# Replacements in a minibinder against a Fur family regulator

A helical tyrosine, with a phenylalanine, an aspartate and an arginine nearby, marked the binding site on the target, a Fur family ferric uptake regulator from Alicyclobacillus. All structures and effects on binding described here were computed, not measured.

Target sequence: MHPVHETTASILQALKEAGYKFTGKRRAVVDLFVENRDRYFSAKEVYDHVSQIYPSVSFDTIYRTLGILVEQNVIEPMEFADDRARYRLQCARGHHHHLVCLRCGASIPIEECPIDRIRQQVPNFRIEDHRLEIYGYCHRCADAGGQGS

Starting minibinder, 93 residues: SQNVEGLSVAQKQALAREALDRFEAAIEETARKGPTPATKKELRKAFRQFQRDFEDLMEELNSAMFRRTVRLFRMAYGLMGLPMDDPSPAADD

Backbone model:
Amino acid sequence: MHPVHETTASILQALKEAGYKFTGKRRAVVDLFVENRDRYFSAKEVYDHVSQIYPSVSFDTIYRTLGILVEQNVIEPMEFADDRARYRLQCARGHHHHLVCLRCGASIPIEECPIDRIRQQVPNFRIEDHRLEIYGYCHRCADAGGQGS
Amino acid sequence: SQNVEGLSVAQKQALAREALDRFEAAIEETARKGPTPATKKELRKAFRQFQRDFEDLMEELNSAMFRRTVRLFRMAYGLMGLPMDDPSPAADD
């Protein structure tokens, strides 16, 4: 089992062992994900963040950096209901929470993870795994059918 | 860069796919001819054109288009004689 989402330092060491040296602009990408473990970011959001620190950064640098991070299982890609890719720090279990549309079958990831709140309620139980699927209708199917919530 | 104001996500993705197609064609041509100083110069031109075309579309990619973009960047870097992988960000400064 590979360690994931530890510290920036441990991630950079694992990348170095894979032949990648992440400093400056590329380290800023890793820091963004480590500091925001529960969030998904688009490639543009990553670019906008890094460009505030390094105004000369090119988007090909961001794309290549994200590509390496995906390949090395540091971050994971996910397609959202708007058919656009976003990325977040790979969690140790790789678990995601999904809304499932009962009409079209779309699987829509939830950005927030409720398990931390549950863990606080069961402090003497070591949670190893969980699955959460919430069923309803996506915007497209709810609007088309005239159905609310 | 293109005027993408007011276009749907699907329309922007179609434009991004067209830009990817053009860039891939340039990469394939350079690979067929071999990476000489002249063909590298033409590939660098195509790369800069792709960056301009893609600048306003980068938010719209799905996962497949993202993976394709990364693959094409790797191929172009290899043909231009830049590092095949990216072990150091100093080359980007």
């Amino acid at each position: 089992m590979h360690p994931v989402h530890e510290t920036t330092a441990s991630i950079l060491q694992a990348l170095k062992e894979a032949g990648y040296k992440f400093t400056g602009k590329r380290r800023a990408v890793v820091d963004l994900f480590v500091e925001n473990r529960d969030r998904y970011f688009s490639a543009k959001e990553v670019y906008d963040h890094v460009s505030q620190i390094y105004p000369s950064v090119s988007f090909d640098t961001i794309y290549r950096t994200l590509g390496i991070l995906v390949e090395q299982n540091v971050i994971e890609p996910m397609e959202f209901a708007d058919d656009r890719a976003r990325y977040r720090l790979q969690c140790a279990r790789g678990h995601h929470h999904h809304l499932v549309c009962l009409r079209c079958g779309a699987s829509i990831p939830i950005e927030e993870c409720p398990i931390d709140r549950i863990r606080q309620q069961v402090p003497n139980f070591r949670i190893e795994d969980h699955r959460l699927e919430i069923y309803g209708y996506c915007h497209r199917c709810a609007d088309a059918g005239g159905q609310g919530s | 860069s293109q005027n993408v104001e007011g276009l749907s996500v699907a329309q922007k993705q179609a434009l991004a796919r067209e830009a990817l197609d053009r860039f891939e064609a340039a990469i394939e041509e350079t690979a067929r001819k071999g990476p000489t100083p002249a063909t590298k110069k033409e590939l660098r031109k195509a790369f800069r054109q792709f960056q301009r075309d893609f600048e306003d579309l980068m938010e719209e990619l799905n996962s497949a288009m993202f993976r394709r973009t990364v693959r094409l960047f790797r191929m172009a870097y290899g043909l231009m004689g830049l590092p095949m992988d990216d072990p150091s960000p100093a080359a980007d400064d």

In the starting model, binder F54, M58, L61, F66, T69 and F73 surrounded that tyrosine, target Y63. Each trial was compared with the parent, meaning the best design up to that point.

## Trial 1: F54I and E59Y

Binder F54, in helix 2, lay against target F59 and Y63, while loop residue E59 touched target K44 and formed a salt bridge with R84. As a result of F54I and E59Y, predicted affinity held, and the parent stayed.

I54 kept only target F59, and Y59 only target K44. The lost contacts were apparently dispensable, unless the replacements offset each other.

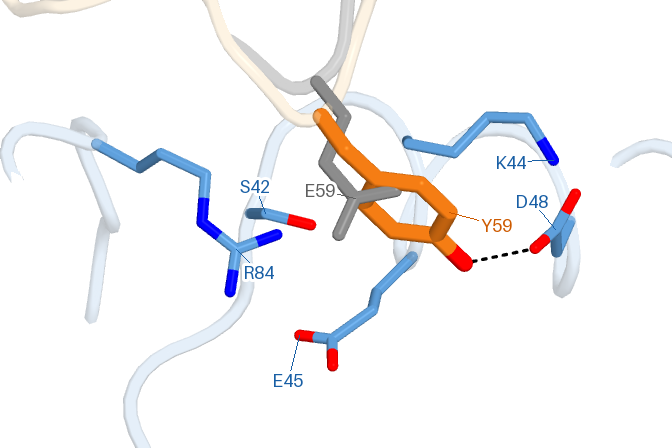
E59Y near target K44 and R84, with the old side chain gray, the new one orange and target residues blue. Throughout, dashed lines are the polar contacts of just the one model drawn; the discussion ignores those that don't recur across predictions.

## Trial 2: P87E

Binder P87, in the tail after helix 3, had no consistent contact with the target. The prediction for P87E was an improvement in affinity over the parent, and the replacement was carried forward.

E87 formed a salt bridge with target R26, and binder M84 settled against target I68. Pairing a carboxylate with the arginine probably helped anchor the tail.

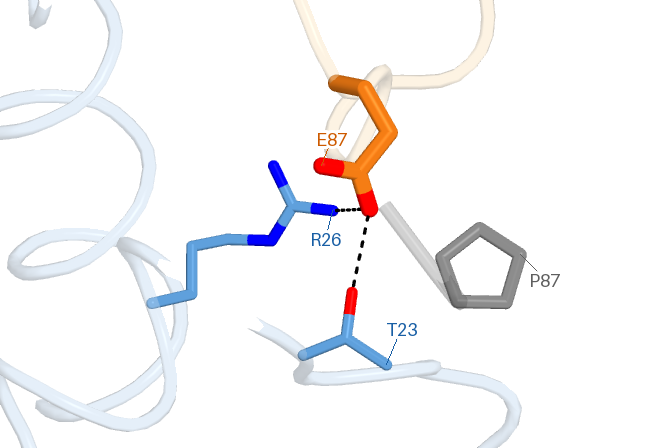
P87E near target T23 and R26, with the old binder laid onto the new pose.

## Trial 3: F54M and F73N

Binder F54 and helix 3 residue F73 both touched target F59 and Y63, and F73 also reached D60 and R64. There was reason to expect that F54M with F73N made binding much weaker.

The variant could not be placed reliably on the target. A small, polar asparagine may have suited this largely aromatic patch poorly, though its effect was not separated from that of F54M.

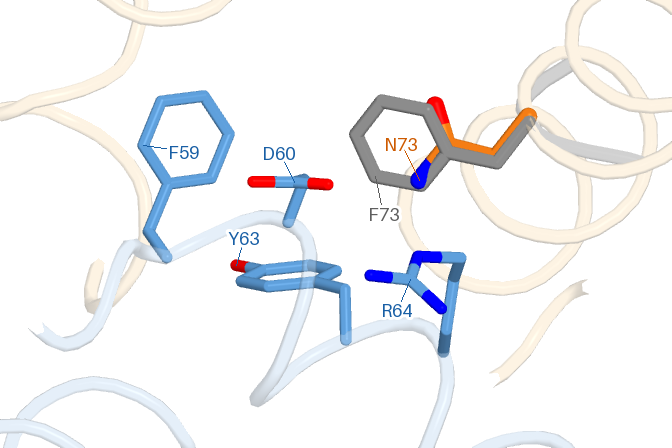
F73N among target F59, D60, Y63 and R64, with the variant laid onto the earlier design's pose.

## Trial 4: T69W

Binder T69, in helix 3, rested on target Y63. In comparison to the parent, the binder carrying T69W showed a large loss of predicted affinity.

No dependable arrangement of the complex emerged. The likely cause was crowding, with an indole too large for the space beside the tyrosine.

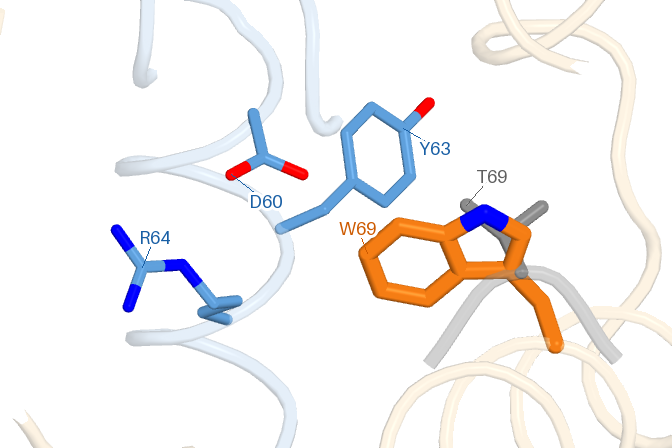
T69W beside target D60, Y63 and R64.

## Trial 5: E60D and S63R

Binder loop residue E60 formed a salt bridge with target R84, and binder S63, in helix 3, hydrogen-bonded to target E79. With E60D and S63R, computed affinity held, and neither was kept.

The shorter D60 preserved the salt bridge, while R63 traded hydrogen bonding for packing along target P77, M78 and E79. Binder N62 lost its hydrogen bond to target D83. Gains and losses seemed to balance.

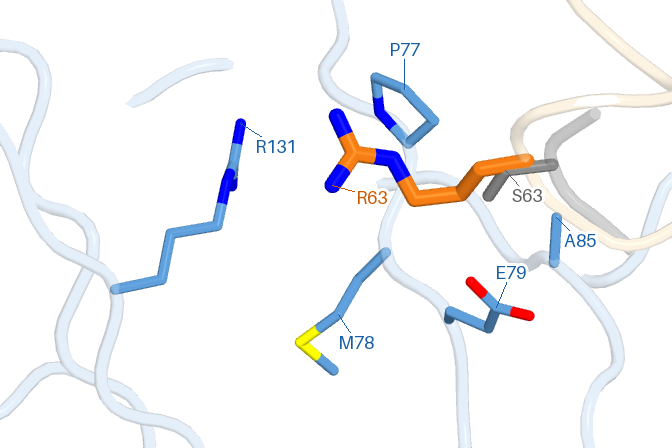
S63R alongside target P77, M78 and E79.

## Trial 6: D85I

In the binder's tail, D85 touched target Y20 and R26, hydrogen-bonded to the K21 backbone, and bonded to R26 through its own backbone. The affinity prediction for D85I was a steep decline from the parent.

I85 lay against target Y20, R26 and I68 without those hydrogen bonds. Binder M84 also lost target I68, and binder D86 its backbone bond to target R64. The aspartate's polar contacts probably positioned the tail in a way that hydrophobic packing could not.

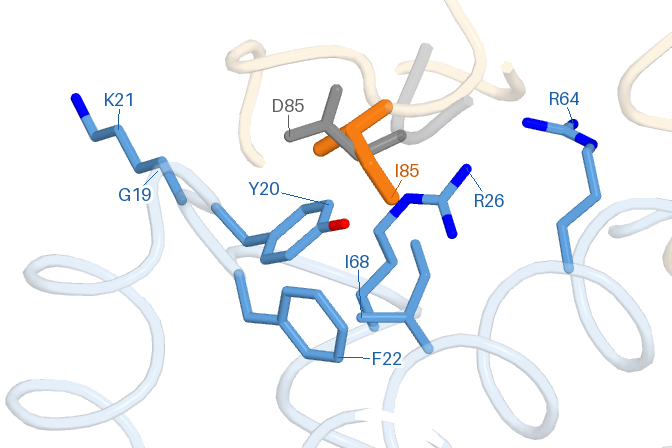
D85I among target Y20, K21, R26 and I68.

## Trial 7: E55W and E59L

Binder E55, in helix 2, only grazed target Y47 and F59, and binder E59 leaned on target K44. There was reason to expect that E55W with E59L made binding weaker.

W55 packed against target K44, Y47 and F59, and L59 kept K44, but binder M58 lost target Y47. The tryptophan may have competed with the methionine for that surface. Removing acidic side chains near a lysine could also have mattered.

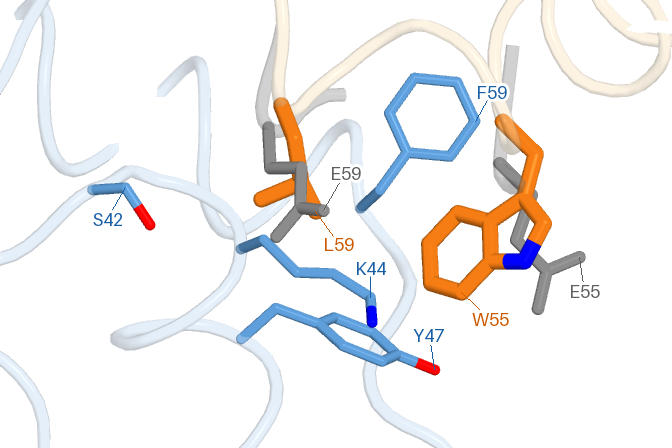
E55W and E59L near target K44, Y47 and F59.

## Trial 8: Y77P

Binder Y77, in helix 3, hydrogen-bonded to target D60 and R64 and lay along the arginine. Compared with the parent, the binder carrying Y77P showed a large loss of modelled affinity.

P77 made no lasting target contact. Despite some new packing elsewhere, the hydrogen bonds from binder Q51 to target D60 and from the binder M58 backbone to target Y63 disappeared. Losing the aromatic ring was probably costly, and proline may also have distorted the helix.

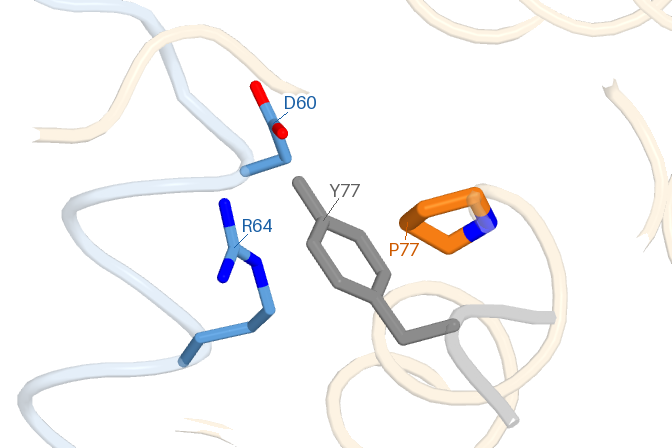
Y77P opposite target D60 and R64.

## Trial 9: N62W and Y77A

Binder loop residue N62 touched and hydrogen-bonded to target D83, while binder Y77 engaged target D60 and R64. As a result of N62W and Y77A, predicted affinity decreased sharply.

The modelled placement was too uncertain to read contacts from. Alanine presumably left target R64 uncovered, but tryptophan in the loop may have shared the blame.

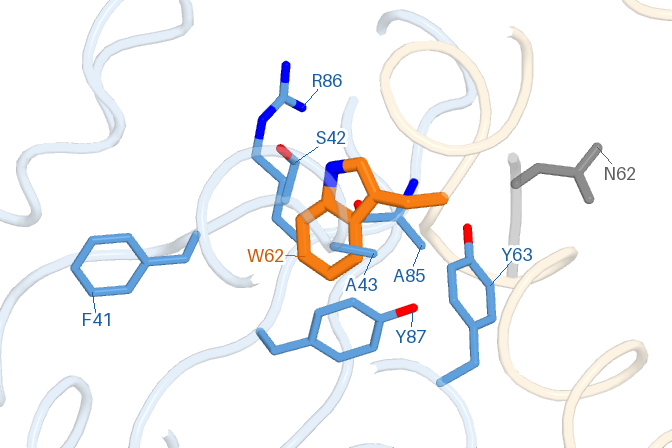
N62W near target A43, Y63 and A85, with the variant laid onto the earlier design's pose.

## Trial 10: T69V and Y77W

In the parent's helix 3, T69 touched target Y63, and Y77 bridged target D60 and R64. The affinity prediction for T69V with Y77W was no real departure from the parent, which was retained.

V69, close to threonine in size, still met target Y63. W77 stayed against target R64 without the tyrosine's hydrogen bonds, suggesting that an aromatic face on the arginine mattered more than the hydroxyl.

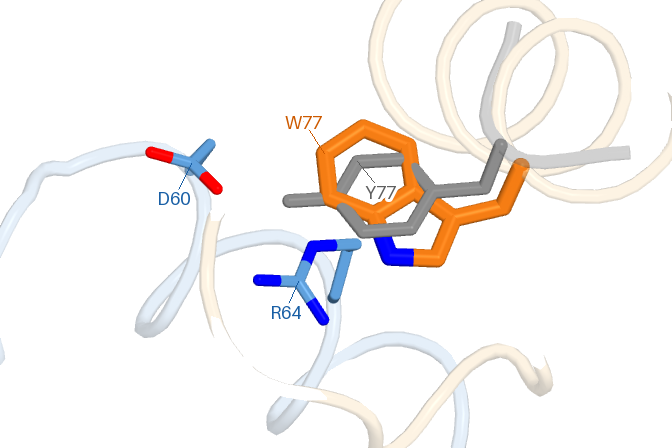
Y77W beside target D60 and R64.

## Trial 11: E55Y and M58Y

Binder E55 brushed target Y47 and F59, while loop residue M58 nestled among target K44, Y47, F59 and Y63. There was reason to expect weaker binding from E55Y with M58Y.

Y55 remained peripheral. Y58 kept the aromatic neighbours and a backbone bond to target Y63 but lost K44, and binder N62 lost its bond to target D83. A rigid ring may have fitted less well than flexible methionine, although neither replacement was tried alone.

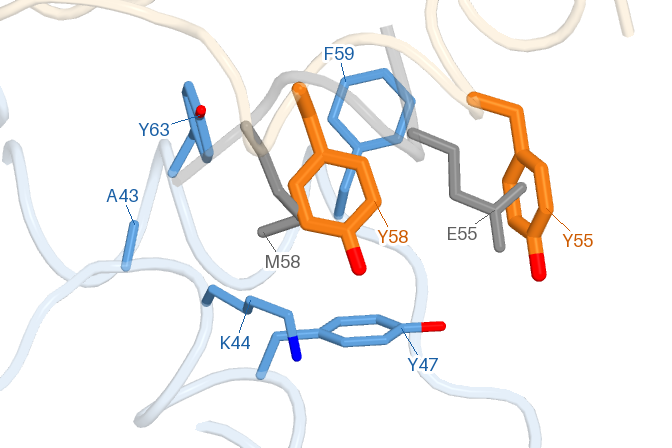
E55Y and M58Y near target K44, Y47, F59 and Y63.

## Trial 12: Y77E

Y77E put a carboxylate where the binder's tyrosine had met target D60 and R64. In comparison to the parent, this binder showed a large loss of computed affinity.

No trustworthy bound structure was obtained. Glutamate could in principle pair with target R64, but it offered no ring and may have been repelled by target D60.

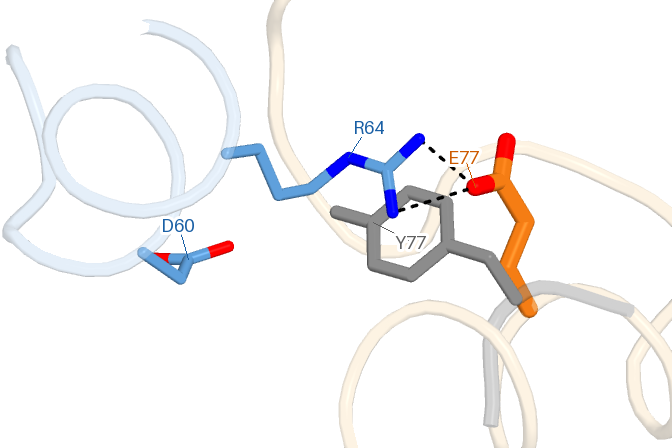
Y77E near target D60 and R64.

## Trial 13: L61V and D86A

Binder loop residue L61 touched target Y63 and shared a backbone hydrogen bond with target A85. The backbone of binder D86 bonded to target R26 and R64. As a result of L61V and D86A, predicted affinity increased, and both entered the parent.

A86 kept the backbone bonds, which did not require an acidic side chain, while V61 only skimmed the target. Binder Q51 gained packing against target D60, but binder M58 and N62 lost hydrogen bonds. These contacts did not explain the gain.

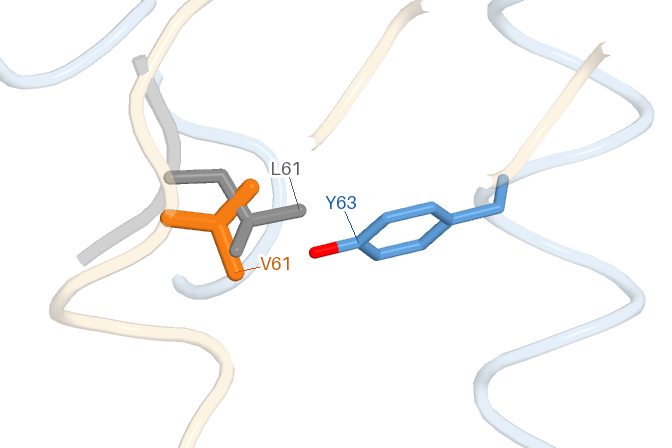
L61V beside target Y63.

## Trial 14: S63L and F73L

In the parent's helix 3, S63 touched target E79, and F73 lay against target F59, D60, Y63 and R64. The affinity prediction for S63L with F73L was an improvement over the parent, and both were carried forward.

L63 spread over target P77, E79 and A85, with a backbone hydrogen bond to E79, while L73 retained only target D60 and R64. Binder Q13 and N62 gained hydrogen bonds to target D83. Added nonpolar packing on the target's strands plausibly helped, but the credit belonged to the pair.

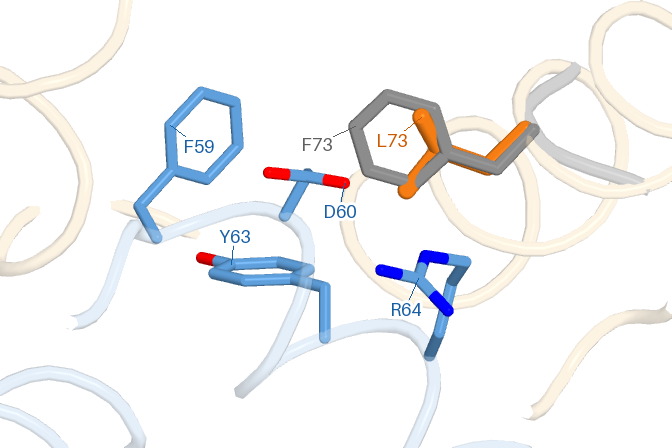
F73L among target F59, D60, Y63 and R64.

## Trial 15: F66M and A86D

Binder F66, in helix 3, sat among target Y63, L66, V70 and Y87, and the backbone of binder A86 bonded to target R26 and R64. There was reason to expect that F66M with A86D made binding much weaker.

M66 lost target Y63 and V70, whereas D86 kept the backbone bonds. Poorer filling of the hydrophobic pocket was a likely reason, though restoring the aspartate may have contributed.

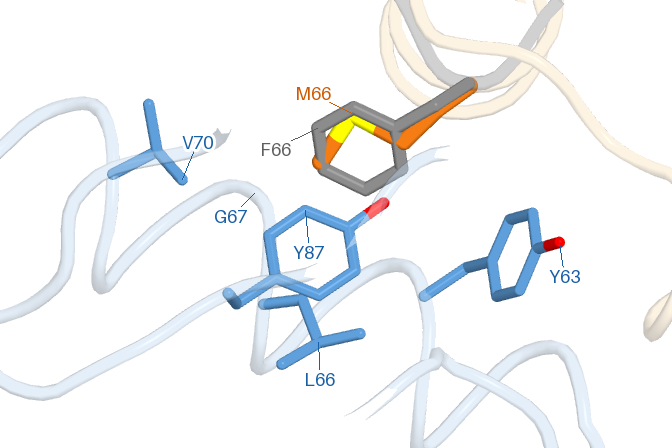
F66M among target Y63, L66, V70 and Y87.

## The resulting design

The best design came from trial 14 and carried L61V, S63L, F73L, D86A and P87E. It was predicted to bind far better than the start, with a confidently modelled interface. In that model, binder V61 touched target Y63 and bonded to the A85 backbone, but the salt bridge from binder E87 was no longer evident.

Final sequence: SQNVEGLSVAQKQALAREALDRFEAAIEETARKGPTPATKKELRKAFRQFQRDFEDLMEEVNLAMFRRTVRLLRMAYGLMGLPMDAESPAADD

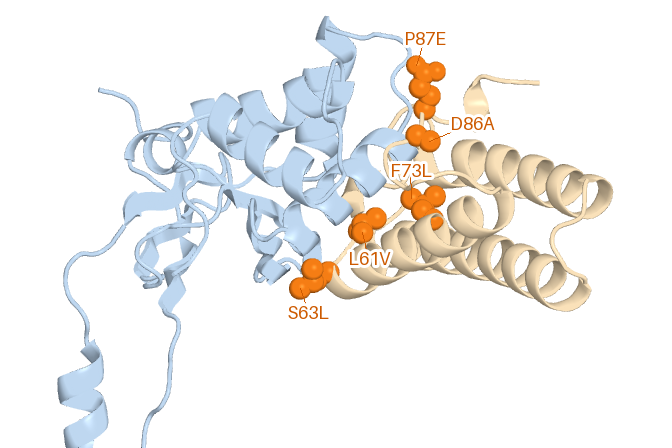
The whole final complex, with the target pale blue, the binder pale orange and side chains that differ from the start as orange spheres.

## What this target wants from a binder

The predictions favored hydrophobic cover around target F59 and Y63, supplied by binder F54, a flexible M58, an aromatic F66 and compact residues at 61 and 69. Binder position 77 did best with an aromatic ring against target R64. Leucines at binder 63 and 73 were favored together, as were valine at 61 and alanine at 86.

Around that core, the predictions favored polar anchors, with aspartate at binder 85 and glutamate at 87 near target K21 and R26. Either acid at binder 60 could pair with target R84.

They argued against tryptophan at binder 69, isoleucine at 85, and proline or glutamate at 77. On the less certain evidence of paired replacements, they also disfavored large aromatics at 55, tyrosine at 58, methionine at 66 and asparagine at 73.